# Design review of a nanobody against a bacterial glutaredoxin family protein

The target was a glutaredoxin family protein from bacteria.

Target sequence: MKEIVVYSSPTCPDCHALKEYLRAKGIKFTDRDIMDERWRNELEQKYGRLATPTIVIGSRVFVGFRENLKDIEEALK

Starting nanobody sequence: QVQLQESGGGLVQAGGSLRLSCTTSGFTSDDSSVSWFRQAPGEEREFVGAIVIASGYTDYADSVKGRFTISRDNAKNTFYLQMNSLKTEDTAVYYCAKANTIVLGGDPSDYKYWGQGTQVTVSS

Nothing here was measured; every structure and every outcome was a computed prediction.

Step 1. The starting design, the first reference, received A54→S/L104→P (numbering runs sequentially along each chain). Binder A54, in CDR2, had only grazed target Y47, G48 and R49, while L104, in CDR3, shared a backbone hydrogen bond with target S59. The binder with these swaps was predicted to bind far less avidly than the reference. It could not be placed reliably on the target. Proline lacks an amide hydrogen and restricts the backbone, so it may have spoiled the pairing with target S59, although the serine could also have contributed.

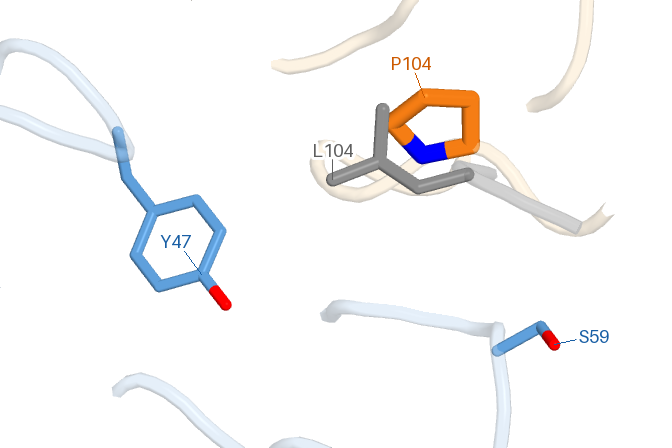
L104→P laid onto the earlier design's pose near target Y47 and S59, with the old side chain gray, the new one orange and target residues blue. Each close-up shows one of several predicted models, with close polar atoms joined by dashes; only those that persist from model to model count as bonds in the text.

Step 2. The swap A54→L enlarged the same alanine, which lay at the edge of contact with target Y47, G48 and R49. Set against the reference, it was predicted to perform better, and it was carried forward. L54 rested against target G48 and R49, and binder D110 added close packing to its salt bridge with target R60. Glycine leaves the target backbone exposed and arginine has a long aliphatic stem, so leucine probably reached a surface that alanine was too short to cover.

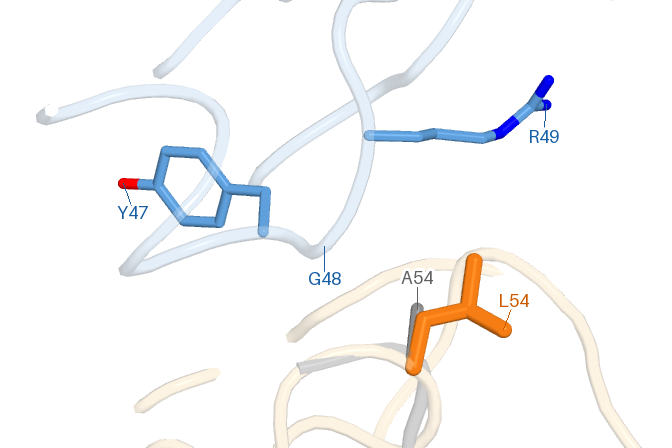
A54→L beside target Y47, G48 and R49.

Step 3. V52→I/L104→I altered a CDR2 valine that leaned on target Y47 and the leucine whose backbone paired with target S59. The variant was expected to bind far less strongly than the reference. Both isoleucines kept those contacts, but packing was lost between binder D31 and target V63, binder L54 and target R49, and binder D110 and target R60. These conservative swaps may have shifted how the loops sat, though neither could be singled out.

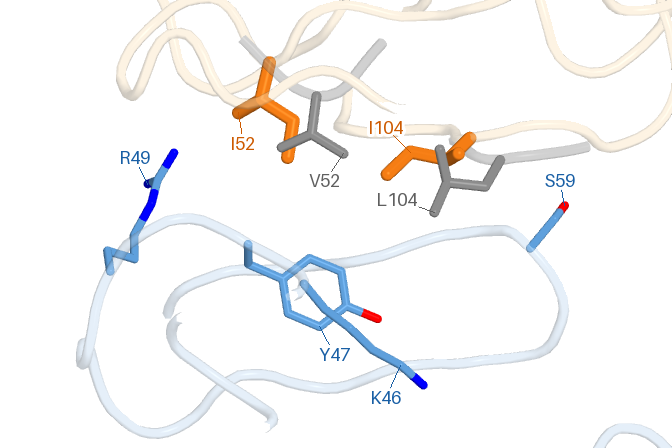
V52→I/L104→I with target K46, Y47, R49 and S59.

Step 4. Next came D31→N/L54→G. Binder D31, in CDR1, had formed a salt bridge with target R49 and touched target V63, while L54 covered target G48 and R49. The binder with this pair was modelled as binding much less avidly than the reference, and no dependable bound arrangement emerged. Removing a charge and a packing side chain together probably left little to hold the target loop around R49.

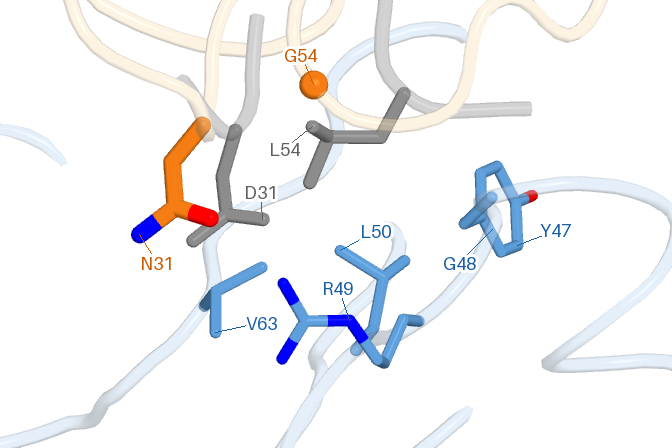
D31→N/L54→G with target Y47, G48, R49, L50 and V63.

Step 5. D31→L/L104→I replaced the aspartate that engaged target R49 and V63, along with the leucine paired with target S59. In the predictions this pair outperformed the reference, and it became the new one. L31 gave up the salt bridge but still packed against target V63. I104 kept the backbone pairing, and the backbones of both I104 and binder G106 gained hydrogen bonding to target S59. Binder V52 no longer packed against target Y47, nor D110 against target R60. The salt bridge at 31 thus appeared dispensable, though the gain could not be assigned to either swap. Since I104 was acceptable here, V52→I became the likelier culprit in step 3.

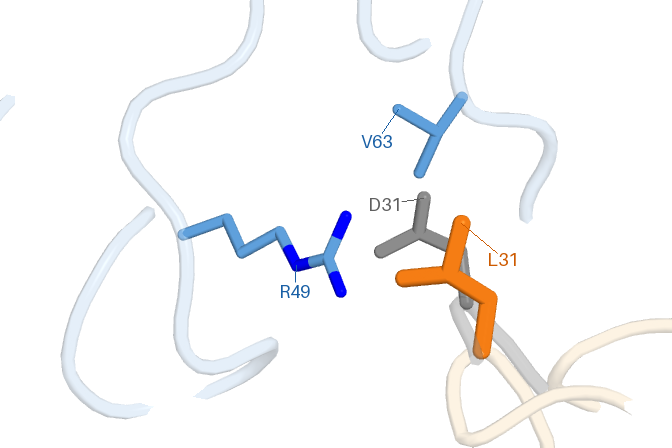
D31→L beside target R49 and V63.

Step 6. T101→M/I102→T changed adjacent CDR3 residues. T101 had lain against target F62, and I102 against target Y47 and V61, with a backbone hydrogen bond to that valine. The variant was predicted to bind far less strongly than the reference. Its position on the target was uncertain. A smaller, polar residue at 102 would plausibly cover the hydrophobic patch poorly, and the longer methionine may not have fitted at 101, but the two effects were not separated.

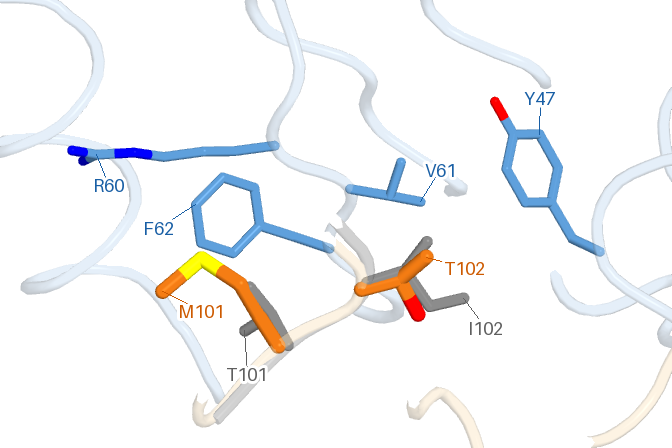
T101→M/I102→T with target Y47, R60, V61 and F62.

Step 7. K112→A trimmed a CDR3 lysine that had no lasting contact with the target. The binder with this swap was expected to bind less avidly than the reference. The alanine made no lasting contact either, so the interface did not explain the loss. An indirect effect on loop shape or charge was possible.

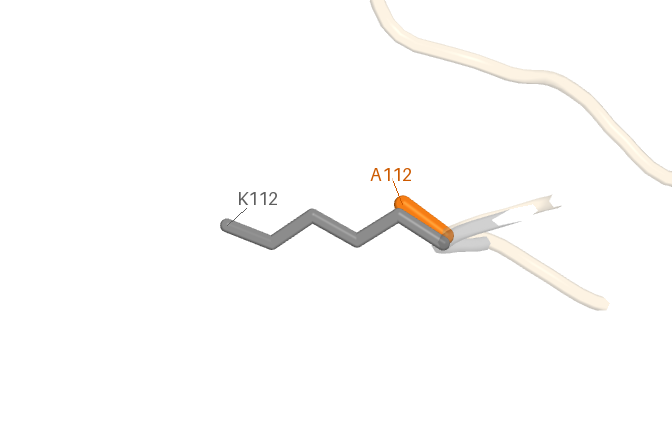
K112→A, with no target residue near enough to be drawn.

Step 8. L54→G, this time alone, removed the side chain lying over target G48 and R49. Its computed standing was far below that of the reference. G54 had no stable contact with the target. Binder V103 and D110 came to pack against target R60, but D110 lost its salt bridge to that arginine. Together with step 2, this suggested that position 54 needed enough side chain to reach the target loop, and that its loss could be felt as far away as CDR3.

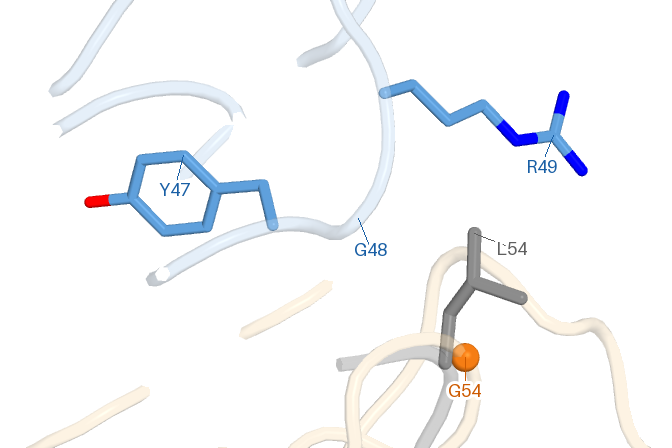
L54→G beside target Y47, G48 and R49.

Step 9. S55→I/T101→V exchanged two hydroxyl-bearing residues for aliphatic ones. Binder S55 had hydrogen-bonded to the backbone of target K46 and touched target Y47, while T101 met target F62. By prediction, the variant bound much less strongly than the reference, and it had no well-defined binding mode. An isoleucine side chain cannot make serine's hydrogen bond and may have crowded the end of the target helix. Losing the threonine hydroxyl could have added to the cost.

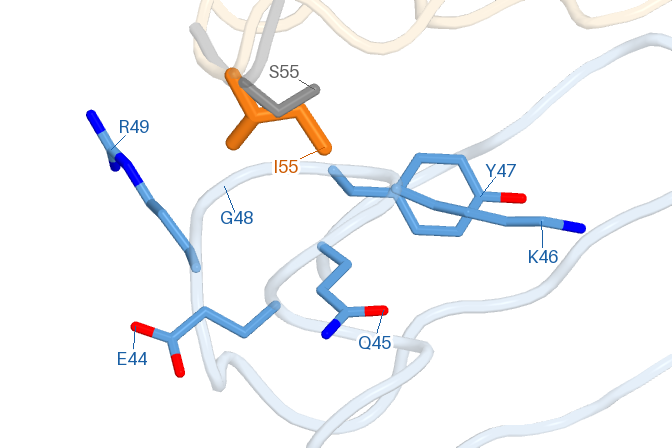
S55→I laid onto the earlier design's pose, alongside target E44 through R49.

Step 10. L31→M/V103→W lengthened the residue touching target V63 and put a large ring in place of the CDR3 valine resting on target S59. The binder with both swaps was predicted to bind far less avidly than the reference. The complex was too uncertain for contacts to be read. Tryptophan was the more drastic change and may have disturbed the backbone pairing on either side of it, but the methionine could not be cleared.

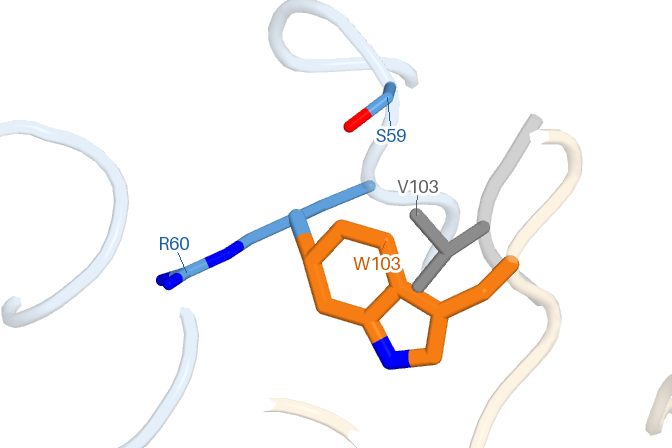
V103→W beside target S59 and R60.

Step 11. L54→R introduced a positive charge where leucine had packed against target G48 and R49. This swap underperformed the reference in the predictions. R54 retained the packing and hydrogen-bonded to the backbone of target G48, and binder D110 gained packing against target R60. However, the new charge lay close to target R49, and repulsion probably outweighed the added bond. The retained packing may explain why arginine cost less than glycine had.

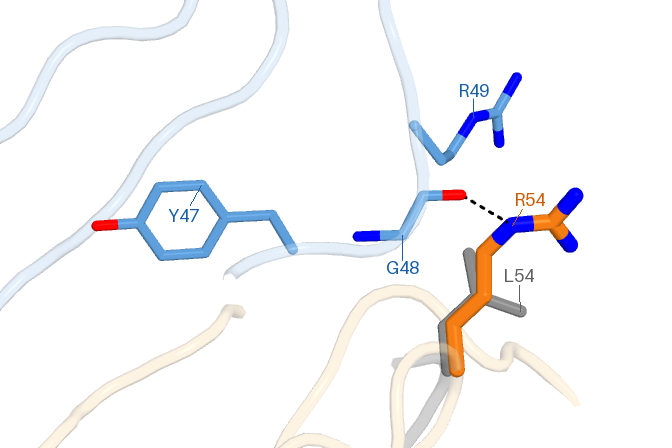
L54→R beside target Y47, G48 and R49.

Step 12. L31→D/S109→E returned the starting aspartate to the position touching target V63 and replaced a CDR3 serine that only brushed target R60. The variant was expected to bind far less strongly than the reference. D31 recovered its salt bridge with target R49 but did not pack against target V63, and E109 found no regular partner. Nonpolar contact at 31 may have been worth more than the ion pair, since a carboxylate pays to shed its water, although E109 could have shared the blame.

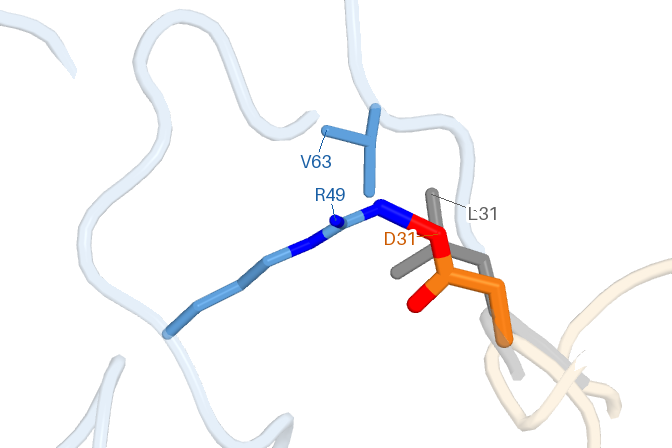
L31→D beside target R49 and V63.

Step 13. P108→E replaced a CDR3 proline that had no persistent contact with the target. The binder with this swap was predicted to bind more avidly than the reference, and it took over that role. E108 had no persistent contact either, leaving the gain without a direct explanation. Removing proline may have let the loop relax, or the negative charge may have complemented the target's arginines from a distance.

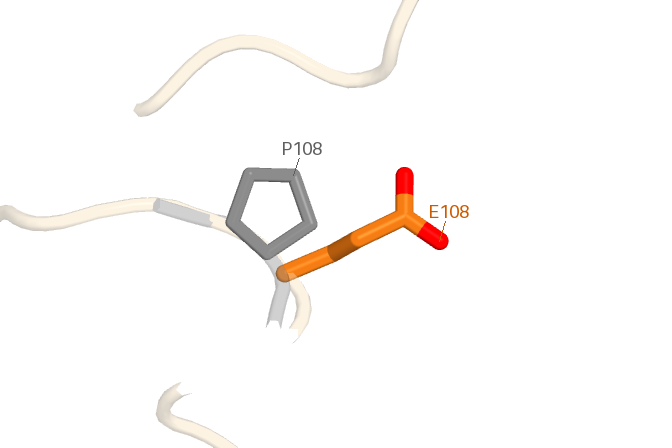
P108→E, with no target residue within drawing range.

Step 14. D30→W/Y57→D changed a CDR1 aspartate with no regular target partner and a CDR2 tyrosine that lay against target K46. Compared with the reference, the pair was computed to perform far worse. No convincing placement on the target was found. Aspartate might seem a natural partner for lysine, but it lacks the broad ring that probably covered the lysine's stem. The bulky tryptophan at 30 was another possible cause.

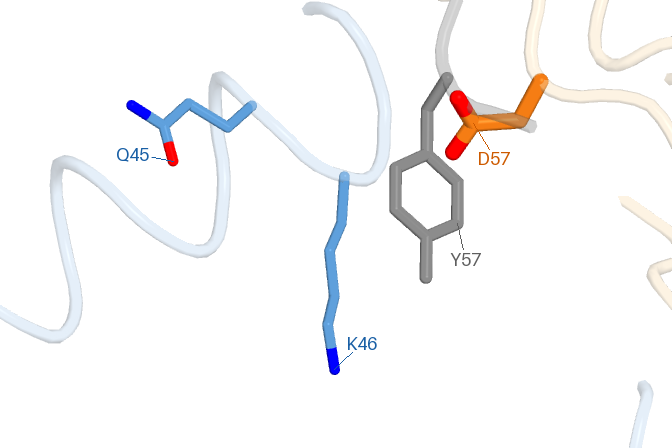
Y57→D beside target Q45 and K46.

Step 15. I102→G stripped the side chain from the residue that packed against target Y47 and V61 and paired with the latter's backbone. The variant was modelled as binding far less strongly than the reference, and it did not settle into a definite pose. Glycine can still form backbone hydrogen bonds, so the likely causes were the lost hydrophobic packing and a floppier CDR3.

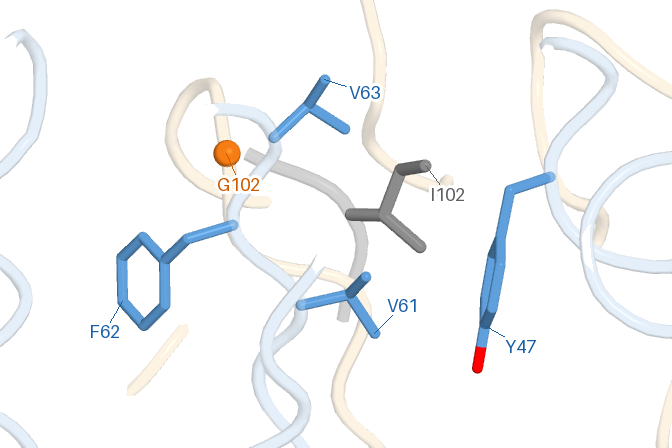
I102→G laid onto the earlier design's pose, with target Y47, V61, F62 and V63.

Step 16. L31→Y put an aromatic ring in place of a leucine that, in the current reference, touched both target R49 and V63. The binder with this swap was expected to bind much less avidly than the reference. Y31 kept both contacts and also reached target Y47, so lost contacts did not account for the result. The rigid ring or its hydroxyl may have been awkward to accommodate where leucine had fitted.

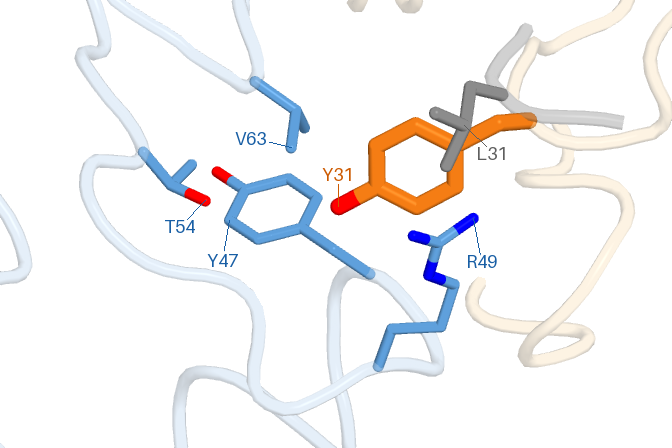
L31→Y with target Y47, R49, T54 and V63.

Step 17. S55→T/D110→S added a methyl group to the serine that engaged target Y47 and the backbone of target K46, and neutralized the aspartate bridged to target R60. The pair was predicted to fall far short of the reference. Its binding geometry remained unresolved. Serine could not supply the salt bridge, and threonine, branched like the isoleucine of step 9, may have been too wide at 55. Either could have been responsible.

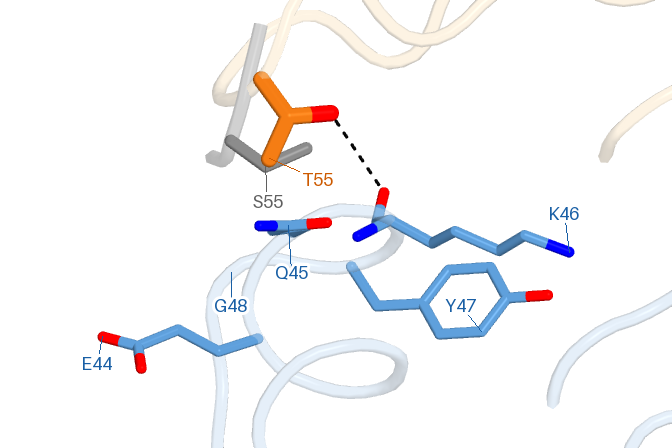
S55→T alongside target E44 through G48.

Step 18. I102→W enlarged the isoleucine seated on target Y47 and V61. According to the prediction, the variant bound far less strongly than the reference, and no trustworthy complex resulted. With glycine and tryptophan each faring badly alone, and threonine doing so in a pair, this site appeared to need a medium-sized nonpolar side chain that left room for the backbones to meet.

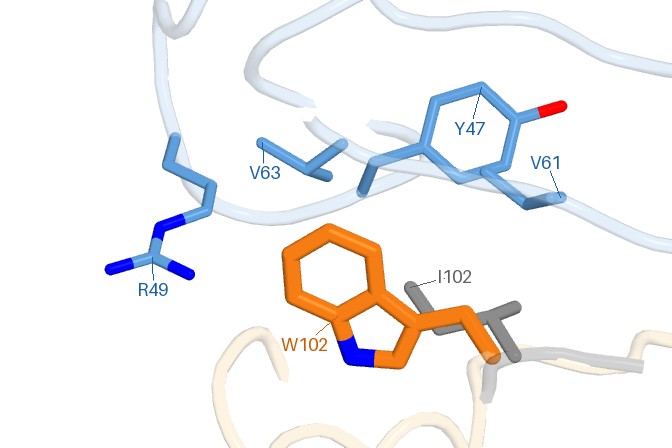
I102→W with target Y47, R49, V61 and V63.

Step 19. I104→T placed a smaller, polar residue at the position whose backbone bonded to target S59. The binder with this swap was predicted to bind far less avidly than the reference. T104 kept the backbone pairing, but the additional hydrogen bonding from binder 104 and G106 to target S59 disappeared, while D110 gained packing against target R60. Threonine shares isoleucine's branching, so nonpolar bulk probably helped hold this turn in shape.

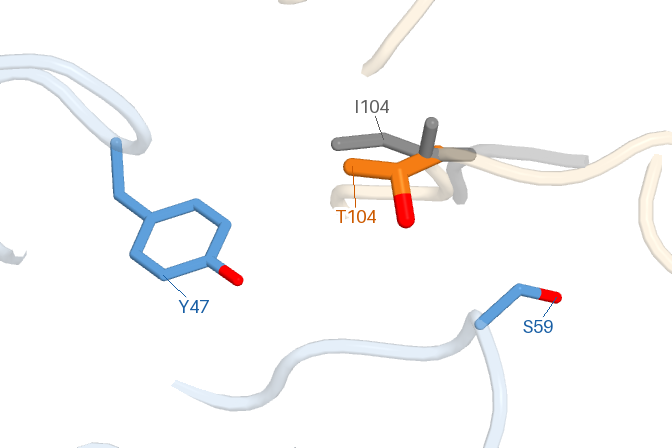
I104→T beside target Y47 and S59.

The best design overall was the reference established in step 13, which carried D31→L/A54→L/L104→I/P108→E. It was predicted to bind far better than the starting nanobody, through a well-defined interface.

Final sequence: QVQLQESGGGLVQAGGSLRLSCTTSGFTSDLSSVSWFRQAPGEEREFVGAIVILSGYTDYADSVKGRFTISRDNAKNTFYLQMNSLKTEDTAVYYCAKANTIVIGGDESDYKYWGQGTQVTVSS

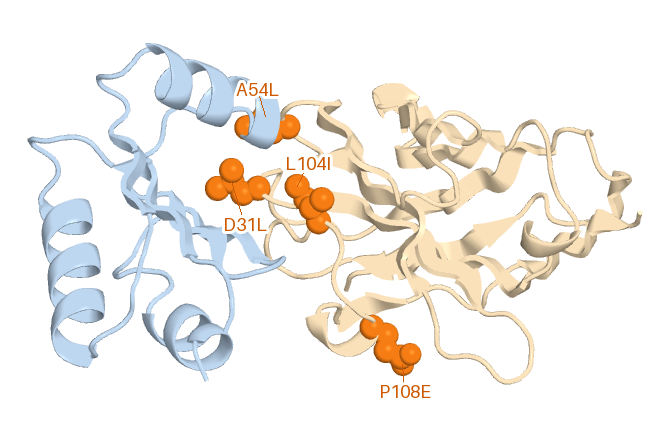
The whole final complex, with the target pale blue, the binder pale orange and the side chains that differ from the start as orange spheres.

The predictions favored a CDR3 that ran along target S59 to F62, held by backbone hydrogen bonds from binder I102, I104, G106 and S109. Its clearest needs were medium-sized aliphatic side chains at 102, covering target Y47 and V61, and at 104. Around them, binder T101 touched target F62 and bonded to the backbone of target V61, V103 rested on target S59, and D110 formed a salt bridge with target R60. Glutamate was preferred to proline at binder 108, and lysine to alanine at 112, for reasons the contacts did not reveal.

In the other loops, the predictions favored leucine at binder 31, against target R49 and V63, and at binder 54, against target G48 and R49. They also supported keeping the small hydroxyl side chain of S55 and the ring of Y57 beside target K46, although these, like T101, V103 and D110, were only changed in paired swaps. The single swaps argued against glycine or arginine at 54, glycine or tryptophan at 102, tyrosine at 31 and threonine at 104. Less certainly, the pairs argued against proline at 104, branching at 55 and extra bulk at 52 or 103. Above all, the modelled target favored aliphatic side chains of moderate size around an undisturbed backbone pairing.